# A minibinder at the tyrosine loop of subtilisin BPN'

A tyrosine, flanked by a lysine and a valine, marked one loop of the target, a sequence from the bacterial protease subtilisin BPN'. Beside that loop lay a set of strands bearing both hydrophobic and charged side chains. The binder was a helical protein of 93 residues.

Target sequence: MGGKSNGEKKYIVGFKQGFKSCAKKEDVISEKGGKLQKCFKYVDAASATLNEKAVEELKKDPSVAYVEEDKLYRALSATS

Starting design: SNAFEQLRNMIKFIAPVAKDDKEVLKLLARFEKFLDDNRKKLKDNKAFKKIVAIGGKASAKIKKKRDKLDKKELLKIFKNMIKKMLKVAKKAQ

Computed backbone of the complex, before any changes:
């Protein structure tokens, strides 16, 4: 069982509508100790790698509407 | 036109309409991530064709009653469409 067990998981961080700047989304996530993975183009949200402390801090941030663990909708493995 | 871009354009259209509906916004974010993560893998497969067909039916319903749908009915159509699409996408994993 060689999985990653460091307490970090992938999340979707949803921001208030109109919060469009990817740089500002990155600033907010980084301030709380998270690592930005990608800003979405049309929805004011981003994917990020977060530990539990970062999740709780982001939920308190007034620019953040929600934080949700990204468990599903993974495509087929990229083994080929 | 490119079906993948049509689906992304639907997200662009729906996001501002759903600004006060957190449930729909969460579904849209998951759908946008799904499309981005699976761009190469969804090309030319049956699940993607079903997703496009679901979008086409919802778009036709909206076009048929465009100015007669209130915001609540429009969001319900989008929510049901997205849920069906995500269900198809989940089975394809």
């Amino acid at each position: 069982m060689g999985g990653k067990s460091n307490g970090e998981k992938k999340y979707i961080v949803g921001f208030k509508q109109g919060f469009k700047s990817c740089a500002k989304k990155e600033d907010v996530i980084s301030e709380k100790g998270g690592k930005l993975q990608k800003c979405f183009k049309y929805v004011d949200a981003a994917s990020a790698t977060l530990n539990e402390k970062a999740v709780e801090e982001l939920k308190k941030d007034p620019s953040v509407a929600y934080v949700e663990e990204d468990k599903l909708y993974r495509a087929l493995s990229a083994t080929s | 036109s490119n079906a993948f871009e049509q689906l992304r354009n639907m997200i662009k259209f729906i996001a501002p309409v759903a600004k006060d509906d957190k449930e729909v916004l969460k579904l849209l974010a998951r759908f946008e991530k799904f499309l981005d993560d699976n761009r190469k893998k969804l090309k030319d497969n049956k699940a993607f064709k079903k997703i496009v067909a679901i979008g086409g039916k919802a778009s036709a319903k909206i076009k048929k009653k465009r100015d007669k749908l209130d915001k609540k009915e429009l969001l319900k159509i989008f929510k049901n469409m997205i849920k069906k699409m995500l269900k198809v996408a989940k089975k394809a994993q």

All structures were predicted, and every effect came from comparing modelled interfaces, with nothing measured. Each mutant was built on the current lead, the best design up to that point, and judged against it.

## The Y42 loop and its surroundings

For L25Q+E32Q+Q93W, the model expected binding to fall. In the starting design, binder L25 had rested on target Q17, and binder Q93 on target A75. E32, in the binder's second helix, had lain against target F40 and Y42 while hydrogen bonding to the backbone of K41, Y42 and V43. The mutant could not be placed reliably. A carboxylate suits a run of backbone NH groups better than a neutral amide does, so E32Q was a plausible cause, though it was not tested alone.

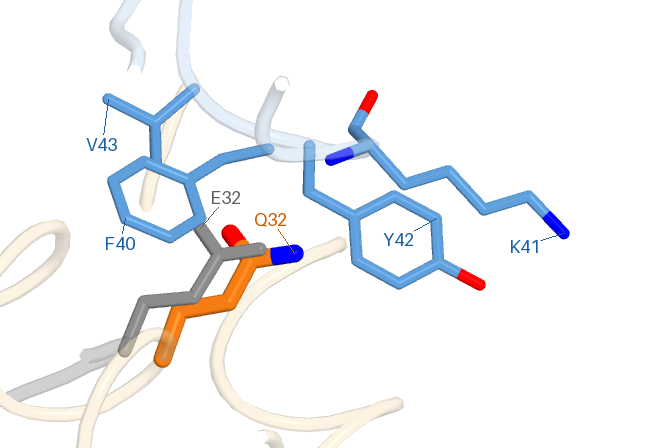
Binder E32Q beside target F40, K41, Y42 and V43, with the old side chain gray, the new one orange and target residues blue. Here and below, any dashes link polar atoms that lie close in one sampled model; the description keeps to bonds found in a majority of the models.

The A29P+E32Y+K41Q variant, set against the current lead, was predicted to be a far weaker binder. Its position on the target was also uncertain. Binder A29 had sat against target I12 and F40, while the binder's own K41 had only grazed target L76, S77 and A78. Proline tends to break a helix, and tyrosine cannot reproduce a carboxylate's hydrogen bonds, so either could have done the damage.

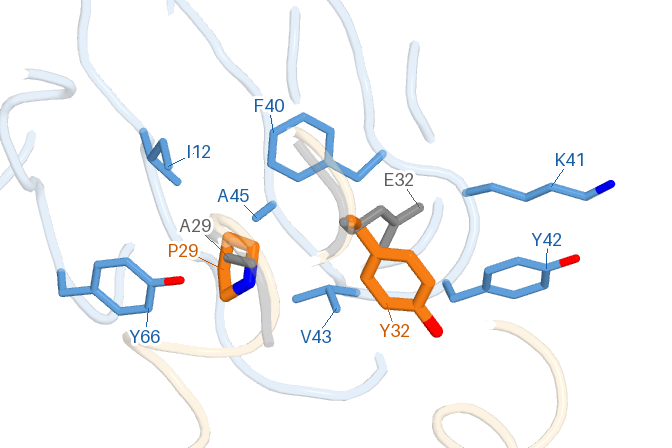
Binder E32Y and A29P, laid onto the earlier design's pose, near target I12, F40, Y42 and V43.

Relative to the current lead, R8Y+V17T+K90E probably bound better, according to the model. R8, in the binder's first helix, had leaned on target Y42 but brought its positive charge close to target K41. Tyrosine kept the packing without the repulsion, a likely source of the gain. Binder positions 17 and 90 had no consistent target contact before or after, although indirect effects remained possible. All three substitutions were carried forward.

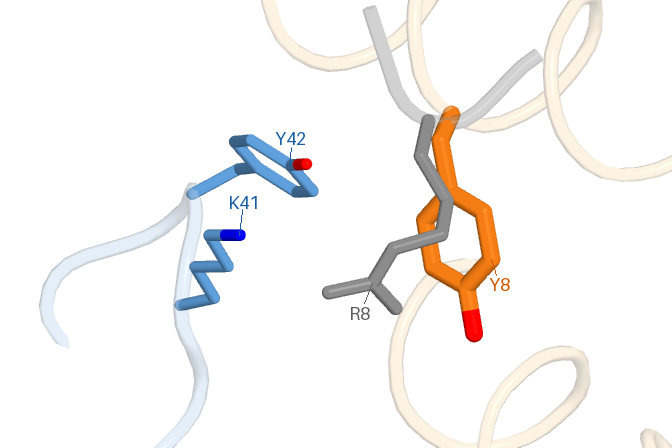
Binder R8Y with target K41 and Y42.

For Y8M+L25M, binding was expected to drop. Binder M8 still touched target Y42, and M25 only brushed target V43 and Y66, as L25 now did in the current lead. The contacts therefore offered no clear explanation. A flat ring may have suited Y42 better than flexible methionine, but the pair was not separated, and neither was kept.

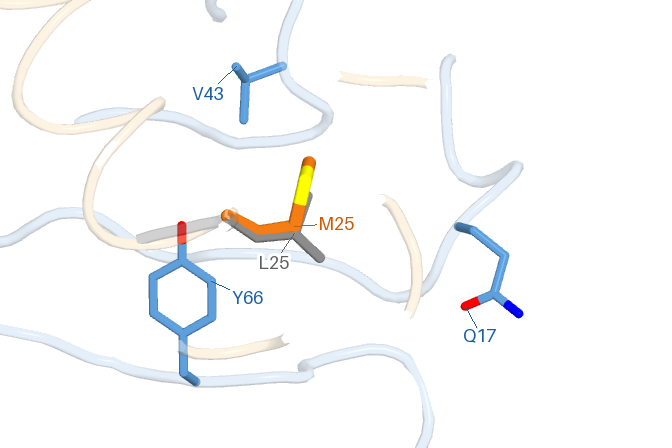
Binder L25M near target Q17, V43 and Y66.

## The K38 edge and the strand face

The L25I+D36A+A89R variant came out as a weaker binder in the prediction and was discarded. Binder I25 made firmer contact with target V43, but alanine at binder position 36 gave up the aspartate's salt bridge to target K38. In the fourth helix, A89 had nestled against target L76, whereas the long, charged arginine only skimmed L72 and Y73. These losses may have outweighed the new packing.

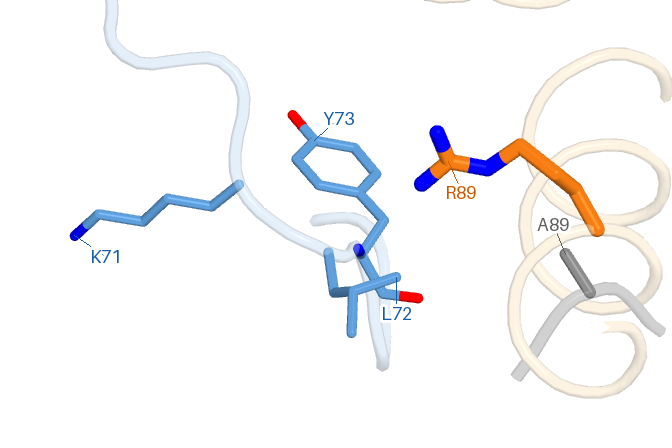
Binder A89R near target K71, L72 and Y73, with the old binder laid onto the new pose.

K19R+D36E probably bound worse than the current lead in the model, and was also left behind. In a binder loop, R19 kept the lysine's contact with target Q17 and added a hydrogen bond to it. E36, however, lost the salt bridge and most of the contact with target K38. Glutamate has the same charge as aspartate, but its extra carbon apparently put that charge in a less useful place.

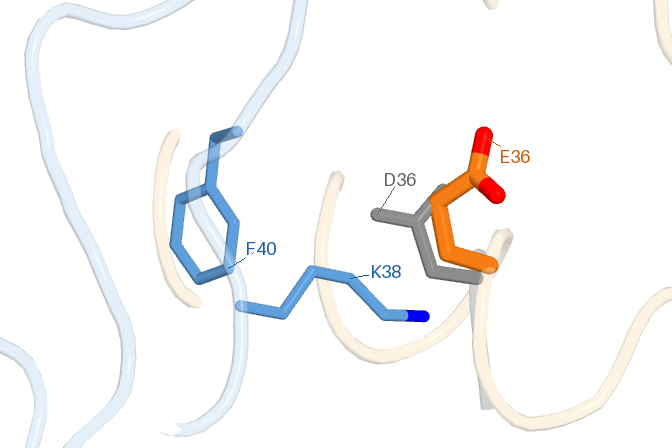
Binder D36E with target K38 and F40.

For K26F+F34Y+D36N, the model expected binding to hold, so the current lead stayed. Binder F26 added target I12 to the lysine's contacts with Y66 and E68. Binder position 34 moved from target L76 to Y73, and N36 left K38 for a faint contact with F40. The whole pose shifted, bringing binder K22, R30 and Q93 against target A65, L72 and Y73, respectively. This new packing may have offset the missing K38 salt bridge, which was evidently dispensable here.

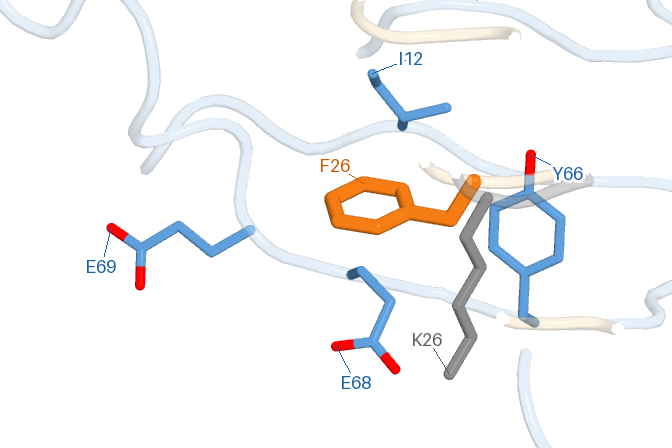
Binder K26F with target I12, Y66, E68 and E69.

The K26Y+K41L variant was computed to be roughly equivalent to the current lead and was not adopted. Binder Y26 covered target I12, Y66 and E68 and hydrogen bonded to the backbone of E69. Meanwhile, binder position 41 lost its slight contact with target S77, and binder K33 came away from target S47. The strand face had room for an aromatic ring, but neither mutant that put one there showed a net benefit.

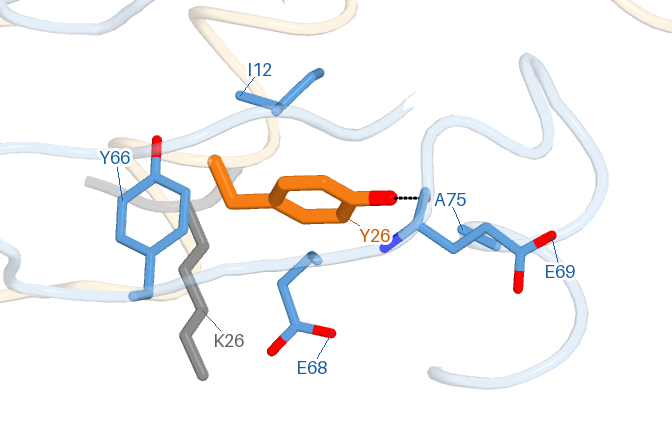
Binder K26Y with target I12, Y66, E68 and E69.

## The loops around Y42 and L76

Relative to the current lead, E32D+A47L+L86V was predicted to bind far worse, and no dependable arrangement of the complex emerged. Binder A47 and L86 had made no lasting target contact, though changing them might have disturbed the helical bundle. Aspartate at binder position 32 kept the charge but was one carbon shorter, perhaps too short to reach the backbone of target K41, Y42 and V43.

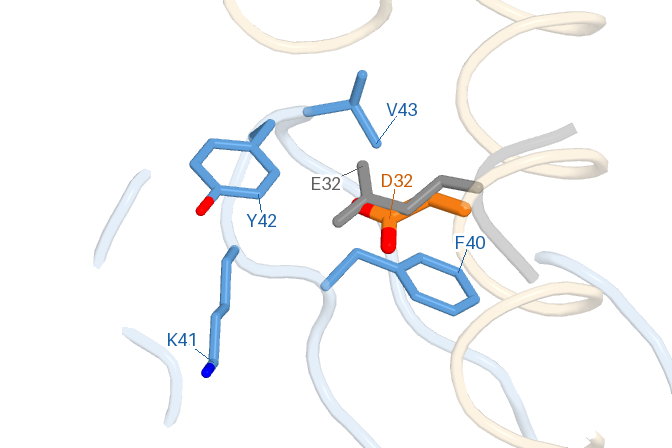
Binder E32D beside target F40, K41, Y42 and V43.

For K12L+N45Y, the model expected binding to fall steeply, and again it could not settle on a pose. Binder K12 had lain against target Y42, while binder N45, in a loop, had only just reached target L76. Lysine's long chain can drape over a ring in a way that branched leucine may not, and a bulky tyrosine could have crowded the loop. The two possibilities could not be told apart.

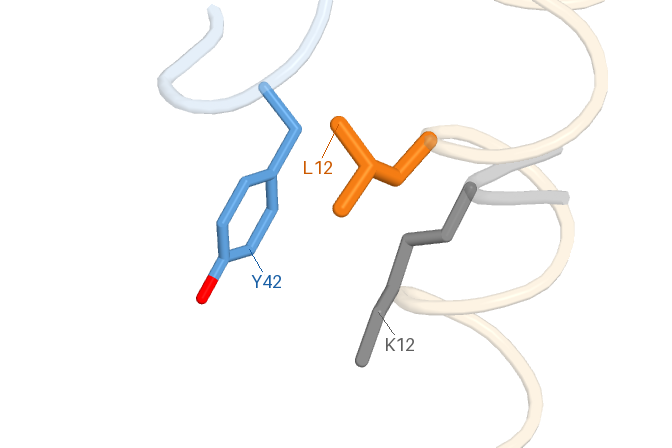
Binder K12L with target Y42.

The K41V+K46P+N80K variant was a stronger binder in the model and became the current lead. Binder position 41 traded a marginal contact with target S77 for one with L76, a reasonable neighbor for valine. Binder positions 46 and 80 had no regular contact with the target in either form. Proline at the start of the third helix may have steadied the fold, but the contacts did little to explain the gain.

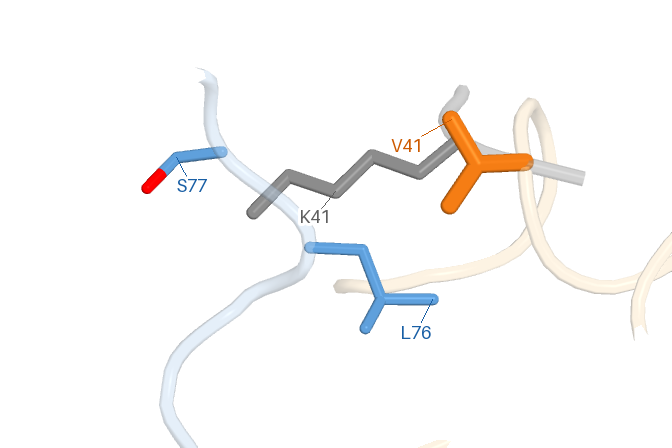
Binder K41V near target L76 and S77.

E32D+K33L probably bound far worse than the current lead, judging by a prediction that gave no trustworthy pose. Binder K33 had stretched across target I12, F40 and S47 to form a salt bridge with D70. Leucine could supply hydrophobic surface but neither that reach nor the charge. Because E32 was shortened at the same time, the cost of losing K33 alone remained unknown.

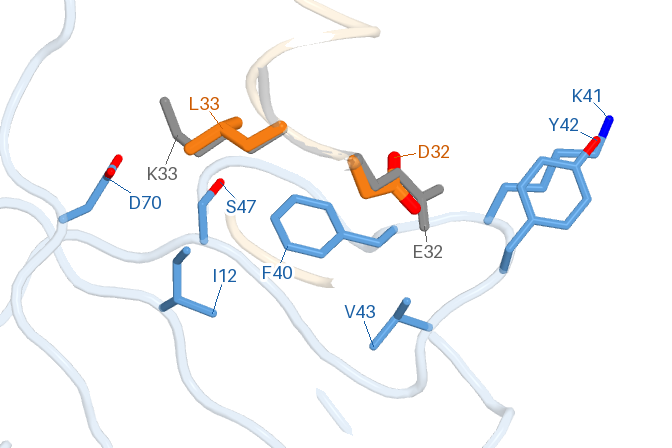
Binder K33L and E32D, laid onto the earlier design's pose, near target I12, F40, Y42, S47 and D70.

For A15N+F31L, binding was expected to rise, and both substitutions were retained. A15, in the binder's first helix, had made only glancing contact with target Q17, Y42 and V43. Asparagine reached the backbone of Y42 and hydrogen bonded to it, giving that loop another polar partner. Binder position 31 had no steady contact itself, but nearby L28 now settled against target V43. The new bond, some repacking or both could have helped.

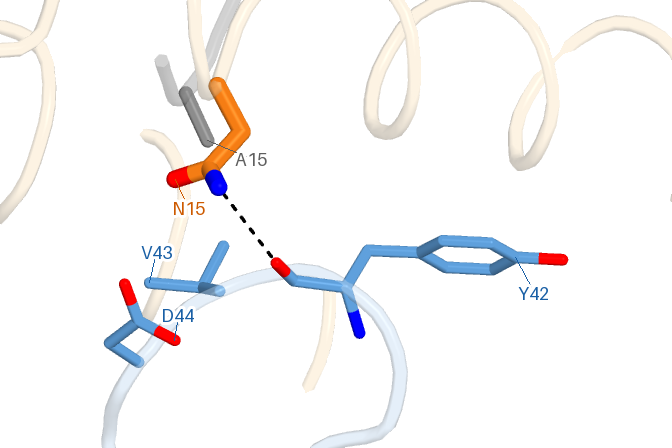
Binder A15N with target Y42, V43 and D44.

## Across the first two helices and the binder's periphery

The Y8R+K26H variant, set against the current lead, was predicted to be a much weaker binder. Binder R8 again put positive charge near target K41, and this time it also lost the packing on Y42. Binder H26 kept the contacts with target Y66 and E68. Elsewhere, binder A29 gained target V43 and A89 gained L72, while K22 lost Y66. Suspicion fell mainly on arginine, in keeping with the earlier R8Y mutant, although histidine may have contributed.

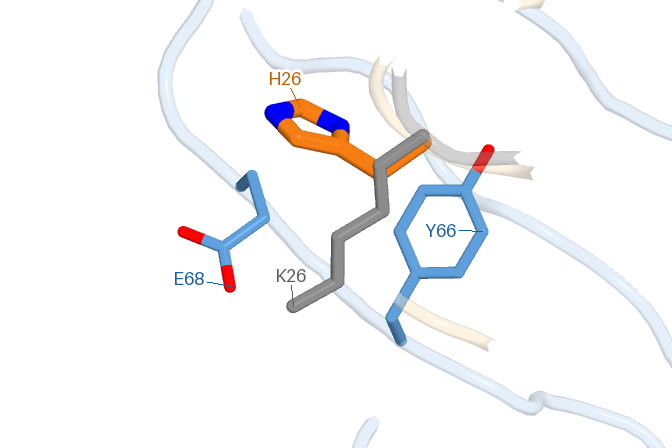
Binder K26H with target Y66 and E68.

Relative to the current lead, F4M+S59T probably bound better in the model, and it took over as the lead. Neither position, in the binder's first and third helices, touched the target consistently before or after. Yet binder N45 now packed against target L76, and binder A89 against L72. Any benefit was presumably indirect, perhaps a small adjustment of the bundle.

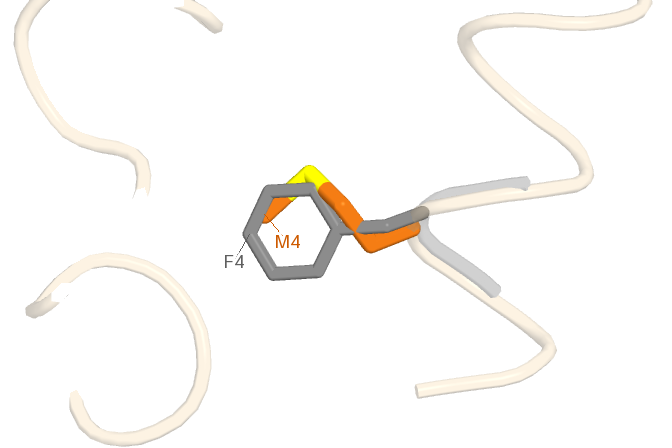
Binder F4M, with no target residue close enough to be drawn.

For L25N+R30I+D37M, the model expected binding to fall, despite several new contacts. Binder N25 hydrogen bonded to target Y66, and M37 replaced an aspartate uncomfortably close to target D70 with packing on Y73 and L76. However, binder I30 touched target L72 in place of the arginine's packing on I12 and salt bridge to E68. Binder K26 picked up a salt bridge to E68, but binder L28 left target V43 and K33 left I12. Loosening these central contacts may have cost more than the additions repaid.

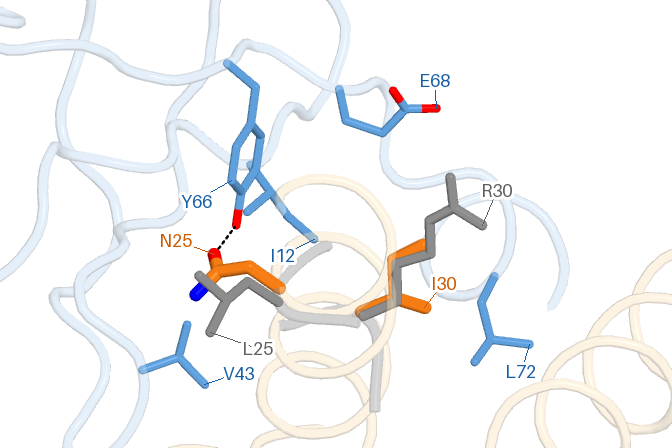
Binder L25N and R30I with target I12, V43, Y66, E68 and L72.

## The whole interface

The best design overall was the F4M+S59T mutant, which also carried R8Y+V17T+K90E, K41V+K46P+N80K and A15N+F31L. It was predicted to bind far better than the starting design, with a confidently modelled interface.

Final design: SNAMEQLYNMIKFINPTAKDDKEVLKLLARLEKFLDDNRKVLKDNPAFKKIVAIGGKATAKIKKKRDKLDKKELLKIFKKMIKKMLKVAEKAQ

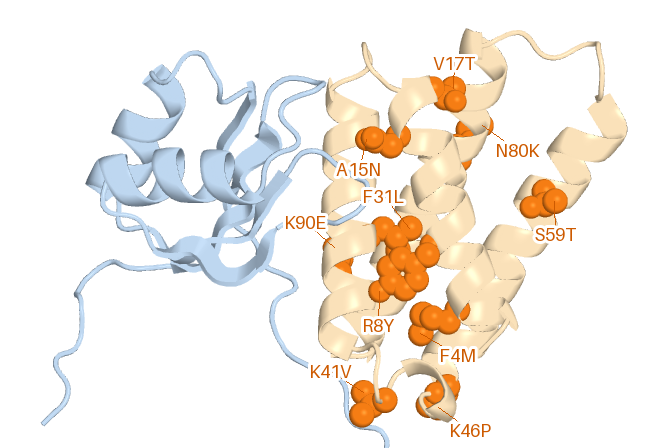
The final complex, with the target pale blue, the binder pale orange and side chains that differ from the start as orange spheres.

The predictions favored a binder built around the target's F40 to V43 loop. Binder position 32 appeared to need glutamate, with both the charge and the length to engage that backbone. Every mutant that replaced it lost a reliable pose, though each carried other substitutions too. Binder Y8, I11 and K12 surrounded target Y42, a short polar N15 bonded to its backbone, and L28 covered target V43.

Next to the loop, the favored designs kept a small A29 against target F40, with the long, positive R30 and K33 crossing target I12 to pair with E68 and D70. Binder position 26 tolerated phenylalanine or tyrosine, and aspartate at 36 was the safer choice near target K38. At the far edge, binder F34, N38, V41, N45, A89, E90 and Q93 lined the target's L72 to A78 loop, combining packing on its leucines with hydrogen bonds to its backbone.

The predictions argued against positive charge at binder position 8 beside target K41, against proline within the second helix, and against shortening or neutralizing E32. They also discouraged trading K12, R30 or K33 for branched hydrophobic residues, although each of those changes was seen only in combination.